Target, a putative GNAT-family acetyltransferase from Nitrososphaerota: MKVCYDFLNSSYDISKLDFTEEDGTDPLLVDEFAKSKARSYHQNKLSTVRVVKYKDIVVGYFAVSMFSISVEQLATDEKVSVATPLRYPSMLLGQLGVDKKYRGNGIAKEICKFCLGLAQDVGEKVACRYIVLQTNEKRTKLYEDYDFVRSPKKPDNGKIWMYTKLS

Starting design, a 67-residue minibinder: MENLSRREQRRFLAYLDRIGMLEYLAQSGDGLDVDTDDDDDVEAYLEAVAARYPGVYERFLERLRRQ

In silico complex, binder last:
């Protein structure tokens, strides 16, 4: 499914979309963020929020920001042997939501591909070694299909860091 | 970029696809895109990418030297 992206602005209202799970829960707070935080986070540069459009219909959103992932979350072979920093420069994919009606069409995969290229672009000017996200056990398989690797560290309150190295 | 063969240019294009740059650049403000069936369009596209993203190009060259 071919999608387009645009920065969140006053012409878009993602609060009307449904990002809850099939059972109506919101365990990763994706729906809550869309409804209560996305616009203010975007305006205050806490996250850059983009909407995802299919044939001019807003079907999803995602939010990215600069981040530093703890070395403890990374596999041993990811560590830089010459100097071992405790935190590695990264782009956080802090939110990724596809409206319930549009799930299962590969939209999340397209968003991840776009974010990889975005991080490459950022990385030309500011060091960015990984794209990282935090998810739960239910969703880890989804991101593994998009080349994210699960952190070897045990889950923290059901939350799991996943990462993919740029380049 | 002038030293890449057509085969190496196809490898660079495949690399850009794998790292998400093809999708990103097609969607970005200036809409840098490519007709992958046109060798001359591919060459011009890759020259533009290498000029704008020298770090990406350098990483590709390192991979090329490794085989």
């Amino acid at each position: 499914m071919k999608v387009c992206y645009d920065f969140l602005n006053s012409s878009y209202d993602i609060s009307k979309l449904d990002f809850t799970e099939e059972d109506g829960t919101d365990p990763l707070l994706v729906d809550e963020f869309a409804k209560s935080k996305a616009r203010s986070y975007h305006q205050n540069k806490l996250s850059t929020v983009r909407v995802v459009k299919y044939k001019d219909i807003v079907v999803g959103y995602f939010a990215v920001s600069m981040f530093s992932i703890s070395v403890e979350q990374l596999a041993t072979d990811e560590k830089v042997s010459v100097a071992t920093p405790l935190r590695y420069p990264s782009m956080l994919l802090g939110q990724l939501g596809v409206d319930k009606k549009y799930r299962g069409n590969g939209i999340a995969k397209e968003i991840c591909k776009f974010c990889l290229g975005l991080a490459q672009d950022v990385g030309e000017k500011v060091a960015c070694r990984y794209i990282v996200l935090q998810t739960n056990e239910k969703r880890t398989k989804l991101y593994e299909d998009y080349d994210f690797v699960r952190s070897p560290k045990k889950p923290d309150n059901g939350k799991i860091w996943m990462y993919t190295k740029l380049s | 970029m002038e030293n890449l063969s057509r085969r190496e240019q196809r490898r660079f294009l495949a690399y850009l696809d794998r790292i998400g740059m093809l999708e990103y650049l097609a969607q970005s403000g200036d809409g840098l895109d490519v007709d992958t069936d046109d060798d001359d369009d591919v060459e011009a596209y890759l020259e533009a990418v290498a000029a704008r993203y020298p770090g990406v190009y350098e990483r590709f060259l390192e991979r090329l030297r490794r085989q």

The site ran along a target helix from Glu110 to Glu124, with Lys2, Val3 and Tyr5 near one end and Ser167 off to the side. Its middle, around Phe114, Gly117 and Leu118, was largely nonpolar, and charged residues flanked it.

The binder's second helix covered that middle with Met21, Glu23, Tyr24 and Gln27. Ile19 of its first helix rested on the target's Gln120, while Tyr53 in a loop and Gly55, Val56 and Arg59 in its fourth helix reached the stretch from Gln120 to Glu124. All structures here were computed, and every effect on binding was judged from how a prediction model rated the interface, with nothing measured. Each trial made replacements in the reference, the best design up to that point, which was initially the starting design.

Trial 1, Y15S/Q27M, was predicted to destabilize the complex severely. Binder Gln27 had hydrogen-bonded to the backbone of target Val3 and lain against Tyr5 and Phe114, whereas Tyr15 only grazed Ser167. The variant could not be placed reliably on the target, so there were no new contacts to explain the loss.

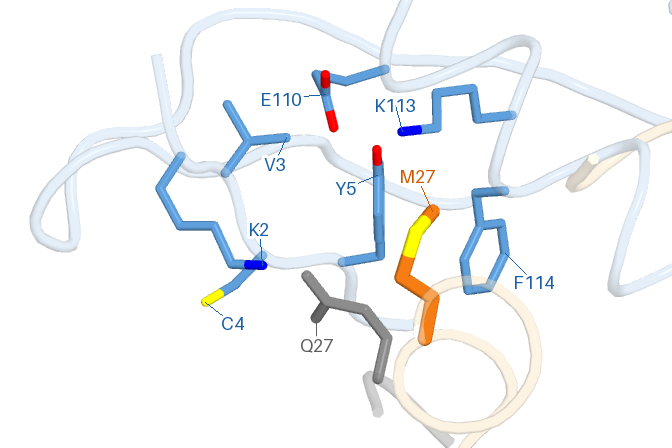
Q27M laid onto the earlier design's pose near Val3, Tyr5 and Phe114, with the old side chain gray, the new one orange and target residues blue. Only one of the repeated predictions is pictured each time, with dashes for its possible hydrogen bonds; the discussion ignores those that don't recur across predictions.

In trial 2, E23Y/G55L was predicted to stabilize the complex. Glu23 had formed a salt bridge with the target's Lys2 but sat near the like-charged Glu110. Tyr23 hydrogen-bonded to Tyr5 and Glu110 and packed against both, as well as Lys113 and Phe114. Leu55 kept the backbone hydrogen bond to Glu124 and added side-chain contact. Elsewhere, binder Tyr15 settled against Ser167 and Tyr53 lost its hydrogen bond to Asp121. Relieved repulsion and fuller packing probably both helped, and this variant became the reference.

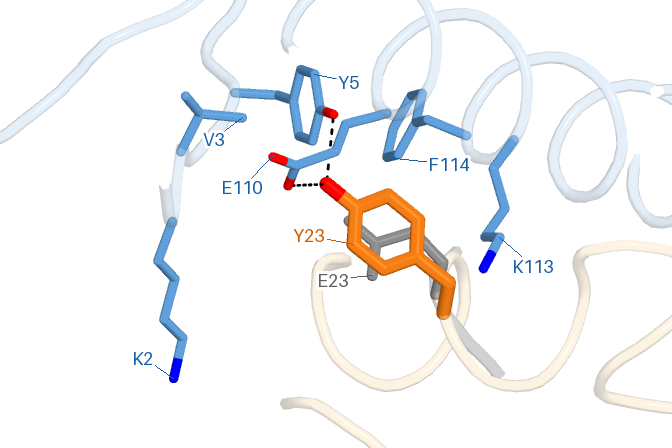
E23Y among the target's Lys2, Tyr5, Glu110, Lys113 and Phe114.

Y15H/R63Q, in trial 3, left the predicted stability essentially unchanged. In the reference, Tyr15 lay against target Ser167 and hydrogen-bonded to its backbone, but the smaller histidine hardly reached it. Position 63 only brushed Ser167 as either arginine or glutamine. These peripheral contacts apparently mattered little, and the reference was kept.

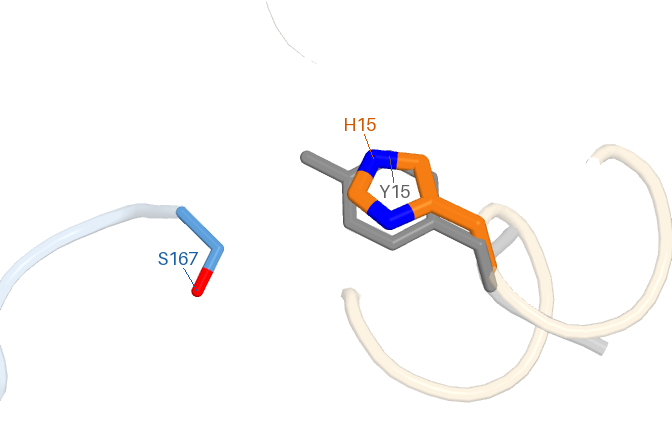
Y15H beside the target's Ser167.

Trial 4 introduced Y24F/Y53H, which was predicted to destabilize the complex. Phe24 still covered the target's Phe114, Gly117, Leu118 and Asp121 but had no hydroxyl to bond with Asp121. His53 formed its own hydrogen bond to that aspartate while giving up packing on it, and binder Asp17 gained a salt bridge with Lys113. The new polar contacts seemingly did not make up for what the two tyrosines had supplied.

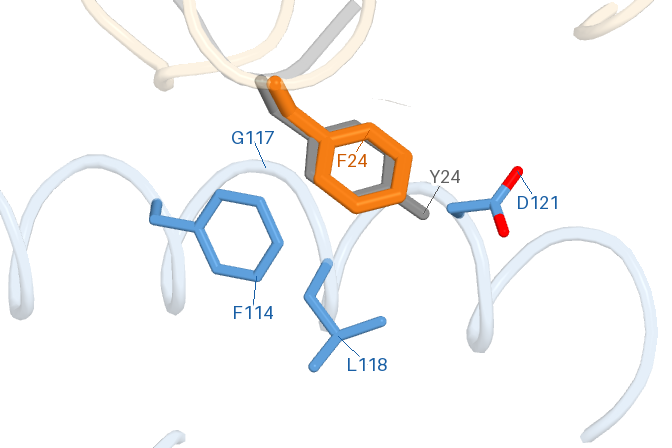
Y24F against the target's Phe114, Gly117, Leu118 and Asp121.

A large destabilization was predicted for M21Y/V56R in trial 5. Met21 had lain over the target's Gly117 and Gln120. Tyr21 left Gly117, contacted Asp121 and hydrogen-bonded to Glu124 and the Gln120 backbone, while Arg56 added a salt bridge with Glu124. However, Tyr15 lost packing on Ser167, Tyr23 lost packing on Glu110, and Leu55 lost its backbone bond to Glu124. Such scattered losses suggested that the bulkier side chains had nudged the binder out of position.

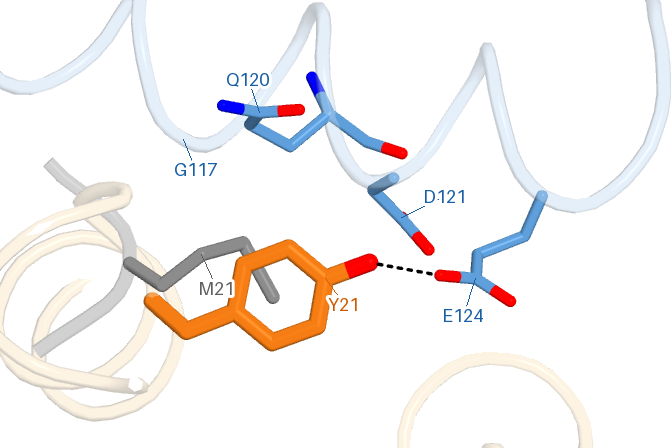
M21Y near the target's Gly117, Gln120, Asp121 and Glu124.

Trial 6, I19E/L55A, was predicted to destabilize the complex. Ile19 had simply packed on target Gln120, and Glu19 added hydrogen bonds to Gln120 and the Ser167 backbone. Ala55 retained the backbone bond to Glu124 but not leucine's packing. That lost cover, or the cost of drawing a carboxylate out of water, may have outweighed the new bonds.

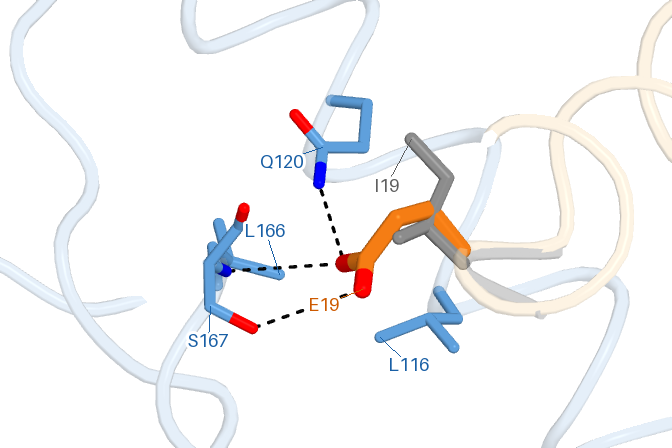
I19E with the target's Leu116, Gln120, Leu166 and Ser167.

The Y53R/R59A pair of trial 7 lowered the predicted stability. Arg53 touched the target's Asp121 and Glu124 as tyrosine had, and added a salt bridge with Asp121. Ala59 largely withdrew from Ser167, and Tyr15 lost its hydrogen bond there. A salt bridge from a flexible side chain may have been worth too little to offset these losses.

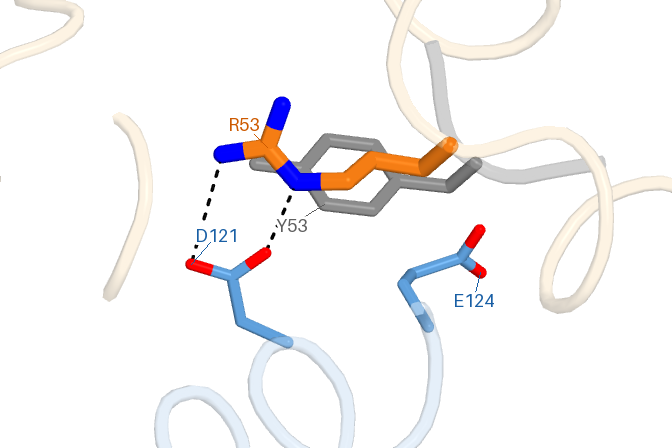
Y53R facing the target's Asp121 and Glu124.

In trial 8, Y23F/Y24W was predicted to destabilize the complex strongly. Phe23 lost the hydrogen bonds to target Tyr5 and Glu110, along with packing on Glu110. Trp24 covered the same four residues as tyrosine but did not bond to Asp121, although Tyr53 now did. With most ring contacts preserved, the missing hydroxyls were a likely cause, perhaps compounded by tryptophan's bulk.

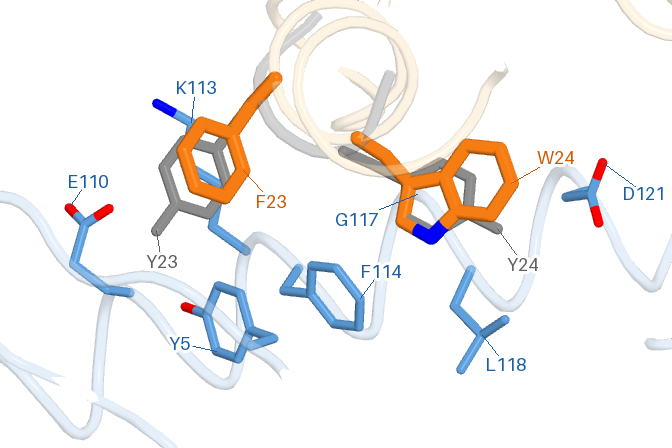
Y23F and Y24W along the target's Tyr5, Glu110, Phe114, Leu118 and Asp121.

Destabilization was also predicted for trial 9, Y15R/Y23F. Arg15 kept the hydrogen bond to the backbone of target Ser167 but no longer packed there. Phe23 stayed against Glu110, Lys113 and Phe114, losing both hydrogen bonds and its contact with Tyr5. Because position 15 had tolerated histidine, the hydroxyl at 23 seemed the more important loss.

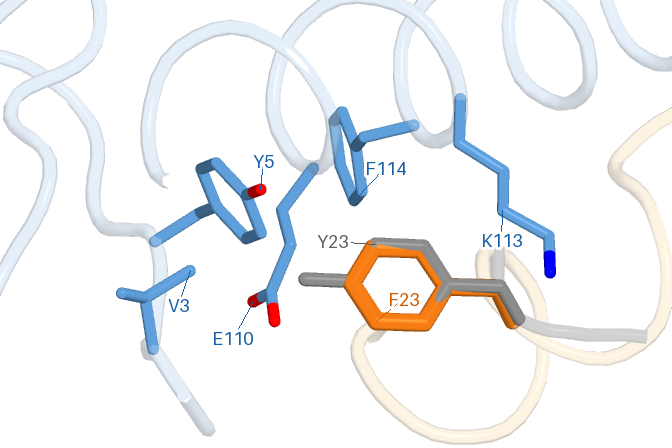
Y23F near the target's Tyr5, Glu110, Lys113 and Phe114.

M21F/Y23F, in trial 10, was predicted to destabilize the complex sharply. Phe21 kept methionine's contacts with target Gly117 and Gln120 and extended to Asp121, while Phe23 again made no hydrogen bonds. Binder Gln27 came away from Phe114, and Tyr53 from Asp121. As in trial 5, a ring at 21 coincided with losses elsewhere, suggesting that it fitted less well than flexible methionine.

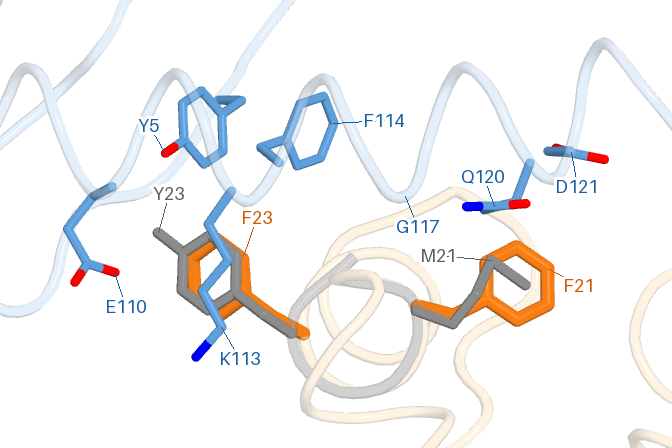
M21F and Y23F by the target's Tyr5, Phe114, Gly117, Gln120 and Asp121.

Trial 11 made the replacements Y53H/V56I and was predicted to destabilize the complex. His53 touched target Glu124 but, unlike tyrosine, not Asp121. Ile56 kept the backbone bond to Glu124 and gained packing on it and on Gln120, while Tyr15 lost packing on Ser167. In both variants carrying His53, the smaller ring gave up packing on Asp121, which may have contributed.

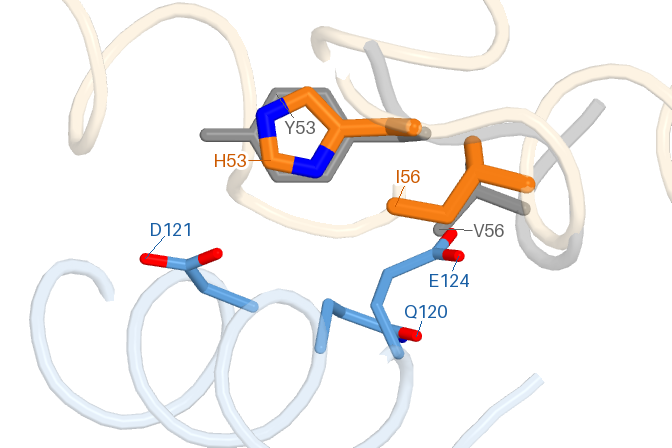
Y53H and V56I beside the target's Gln120, Asp121 and Glu124.

With Y23A/L55G in trial 12, the prediction was for a less stable complex. Of tyrosine's contacts at 23, alanine retained only target Lys113. Gly55 held the backbone bond to Glu124 without packing on it, and Tyr53 regained its bond to Asp121. The result supported the value of the side chains introduced in trial 2, without separating their contributions.

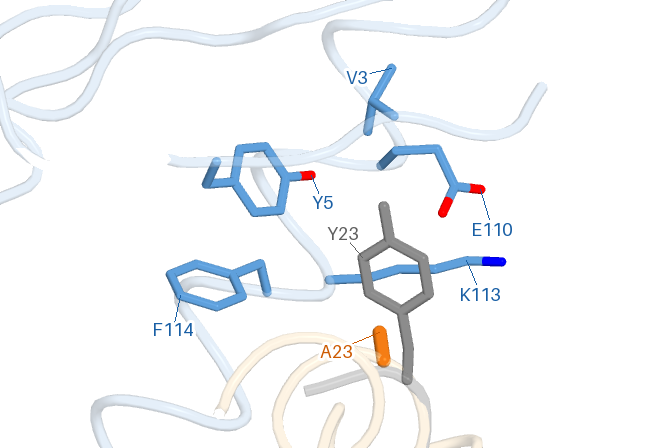
Y23A near the target's Val3, Tyr5, Glu110, Lys113 and Phe114.

Trial 13, Y23P/Y53M, was predicted to destabilize the complex. Pro23 lost tyrosine's hydrogen bonds and scarcely reached the target's Lys113 and Phe114, and binder Gln27 also slipped off Phe114. Met53 preserved the packing on Asp121 and Glu124, and binder Arg52 gained a salt bridge with Asp121. The damage therefore probably lay around position 23, where proline could also have strained the helix.

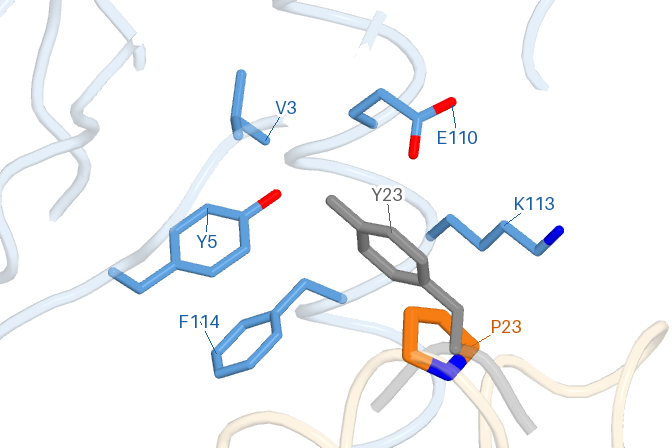
Y23P with the target's Tyr5, Glu110, Lys113 and Phe114.

In trial 14, Y24E/L55V brought a steep fall in predicted stability. Glu24 occupied tyrosine's place on the target's Phe114, Gly117 and Leu118, but its charge now sat beside Asp121, where there had been a hydrogen bond. Met21 also lost contact with Gly117. Since Val55 kept leucine's contacts, a carboxylate on a nonpolar patch next to another acid was the likelier cause.

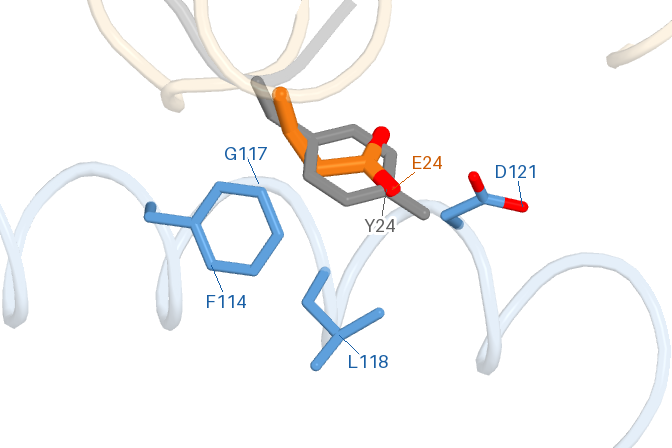
Y24E over the target's Phe114, Gly117, Leu118 and Asp121.

Y23R/Q27L was predicted to destabilize the complex in trial 15. Arg23 formed a salt bridge with target Glu110, but it approached the like-charged Lys113 and lost tyrosine's packing. Leu27 stayed on Tyr5 and Phe114 without glutamine's bond to Val3. With both an acid and a base nearby on the target, either charge at 23 met some repulsion, which plausibly favored a neutral side chain.

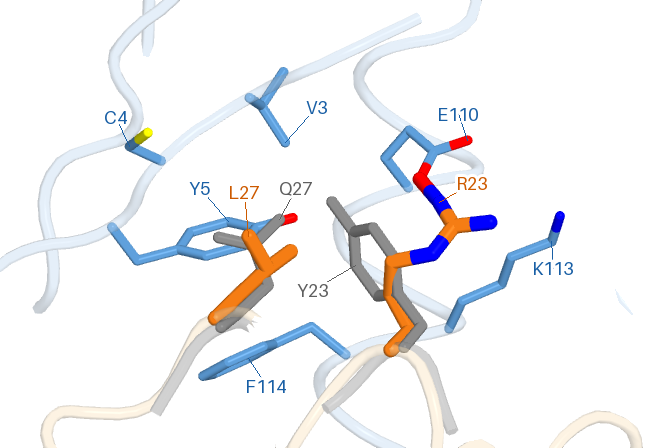
Y23R and Q27L among the target's Val3, Tyr5, Glu110, Lys113 and Phe114.

For M21A/Y23R, in trial 16, the predicted destabilization was large. Arg23 again paired with target Glu110 and lay close to Lys113, this time packing on it. Ala21 left Gln120 and made only glancing contact with Gly117, while Tyr53 regained its bond to Asp121. Glycine has no side chain, so shortening its partner probably left a gap over the target helix.

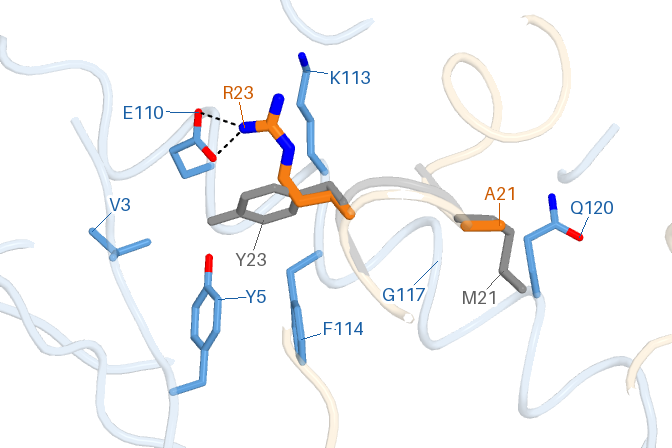
M21A and Y23R by the target's Glu110, Lys113, Gly117 and Gln120.

Trial 17, Y24E/L55E, was predicted to destabilize the complex severely. No trustworthy bound arrangement emerged, so the new contacts were unknown. In the reference, Tyr24 bonded to target Asp121 and Leu55 to Glu124, and placing an acid opposite each would be expected to cause repulsion.

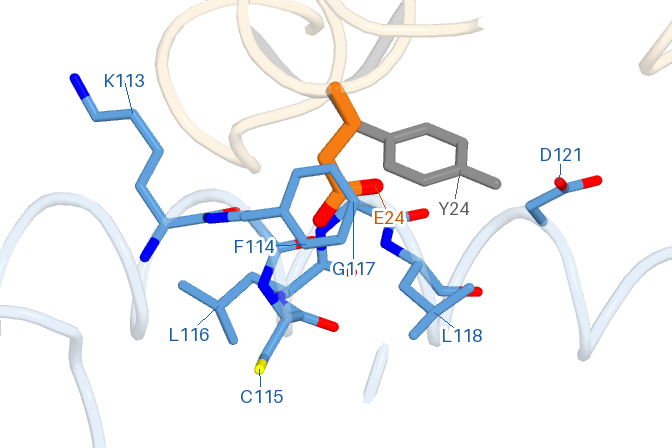
Y24E laid onto the earlier design's pose near the target's Phe114, Gly117, Leu118 and Asp121.

In trial 18, Q27N/T36P was predicted to stabilize the complex. The shorter Asn27 stayed against the target's Tyr5 and Phe114 but lost the hydrogen bond to Val3. Position 36, in a binder loop, had no consistent target contact as threonine or proline. The contacts did not explain the gain, though proline may have stiffened the loop. This variant became the reference.

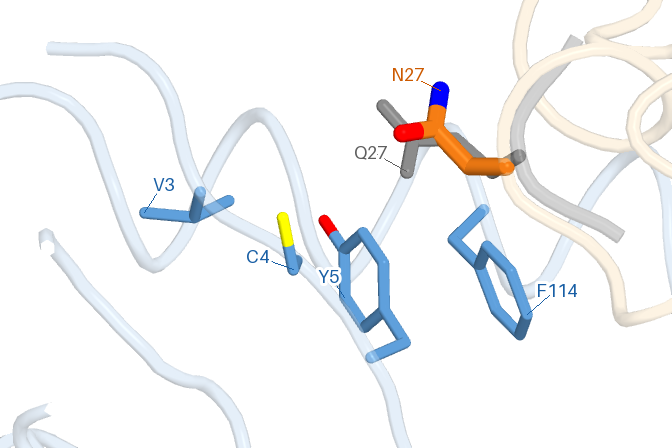
Q27N near the target's Val3, Cys4, Tyr5 and Phe114.

The best design overall carried E23Y/Q27N/T36P/G55L. It had a confidently modelled interface and was predicted to form a far more stable complex than the starting design.

Final design: MENLSRREQRRFLAYLDRIGMLYYLANSGDGLDVDPDDDDDVEAYLEAVAARYPLVYERFLERLRRQ

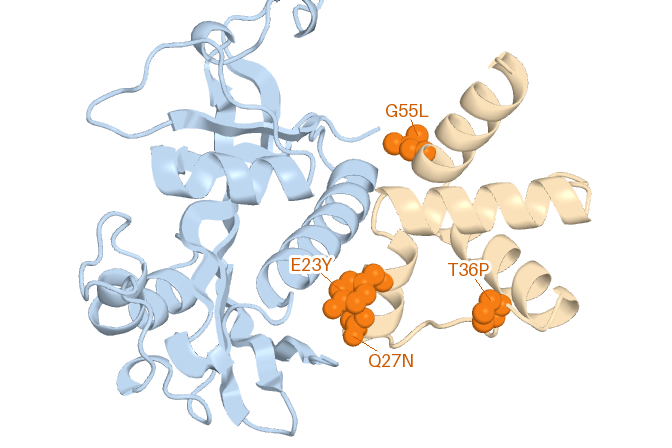
The whole final complex, with the target pale blue, the binder pale orange and the side chains that differ from the start as orange spheres.

Because replacements came in pairs, the preferences at single positions remained inferences. The predictions favored a core of two binder tyrosines, each combining a ring for packing with a hydroxyl for hydrogen bonding. Tyr23 lay on the target's Lys113 and Phe114 and bonded to Tyr5 and Glu110, while Tyr24 covered Phe114, Gly117 and Leu118 and bonded to Asp121. Beside them, the long, flexible Met21 suited Gly117 and Gln120, and position 27 could pack on Tyr5 and Phe114 without needing a bond to Val3.

Toward the acidic end of the target helix, the predictions favored tyrosine at 53 across Asp121 and Glu124, leucine at 55, and backbone hydrogen bonds from 55 and 56 to Glu124. Ile19 on Gln120 and Arg59 on Ser167 lined the edge, where positions 15 and 63 showed some tolerance.

The predictions argued against removing either core hydroxyl, placing a charge at 23 or an acid at 24, and putting a ring or a very small side chain at 21. Added salt bridges repeatedly failed to make up for other losses, so close packing by neutral side chains with well-placed hydrogen bonds was the pattern most favored against this target.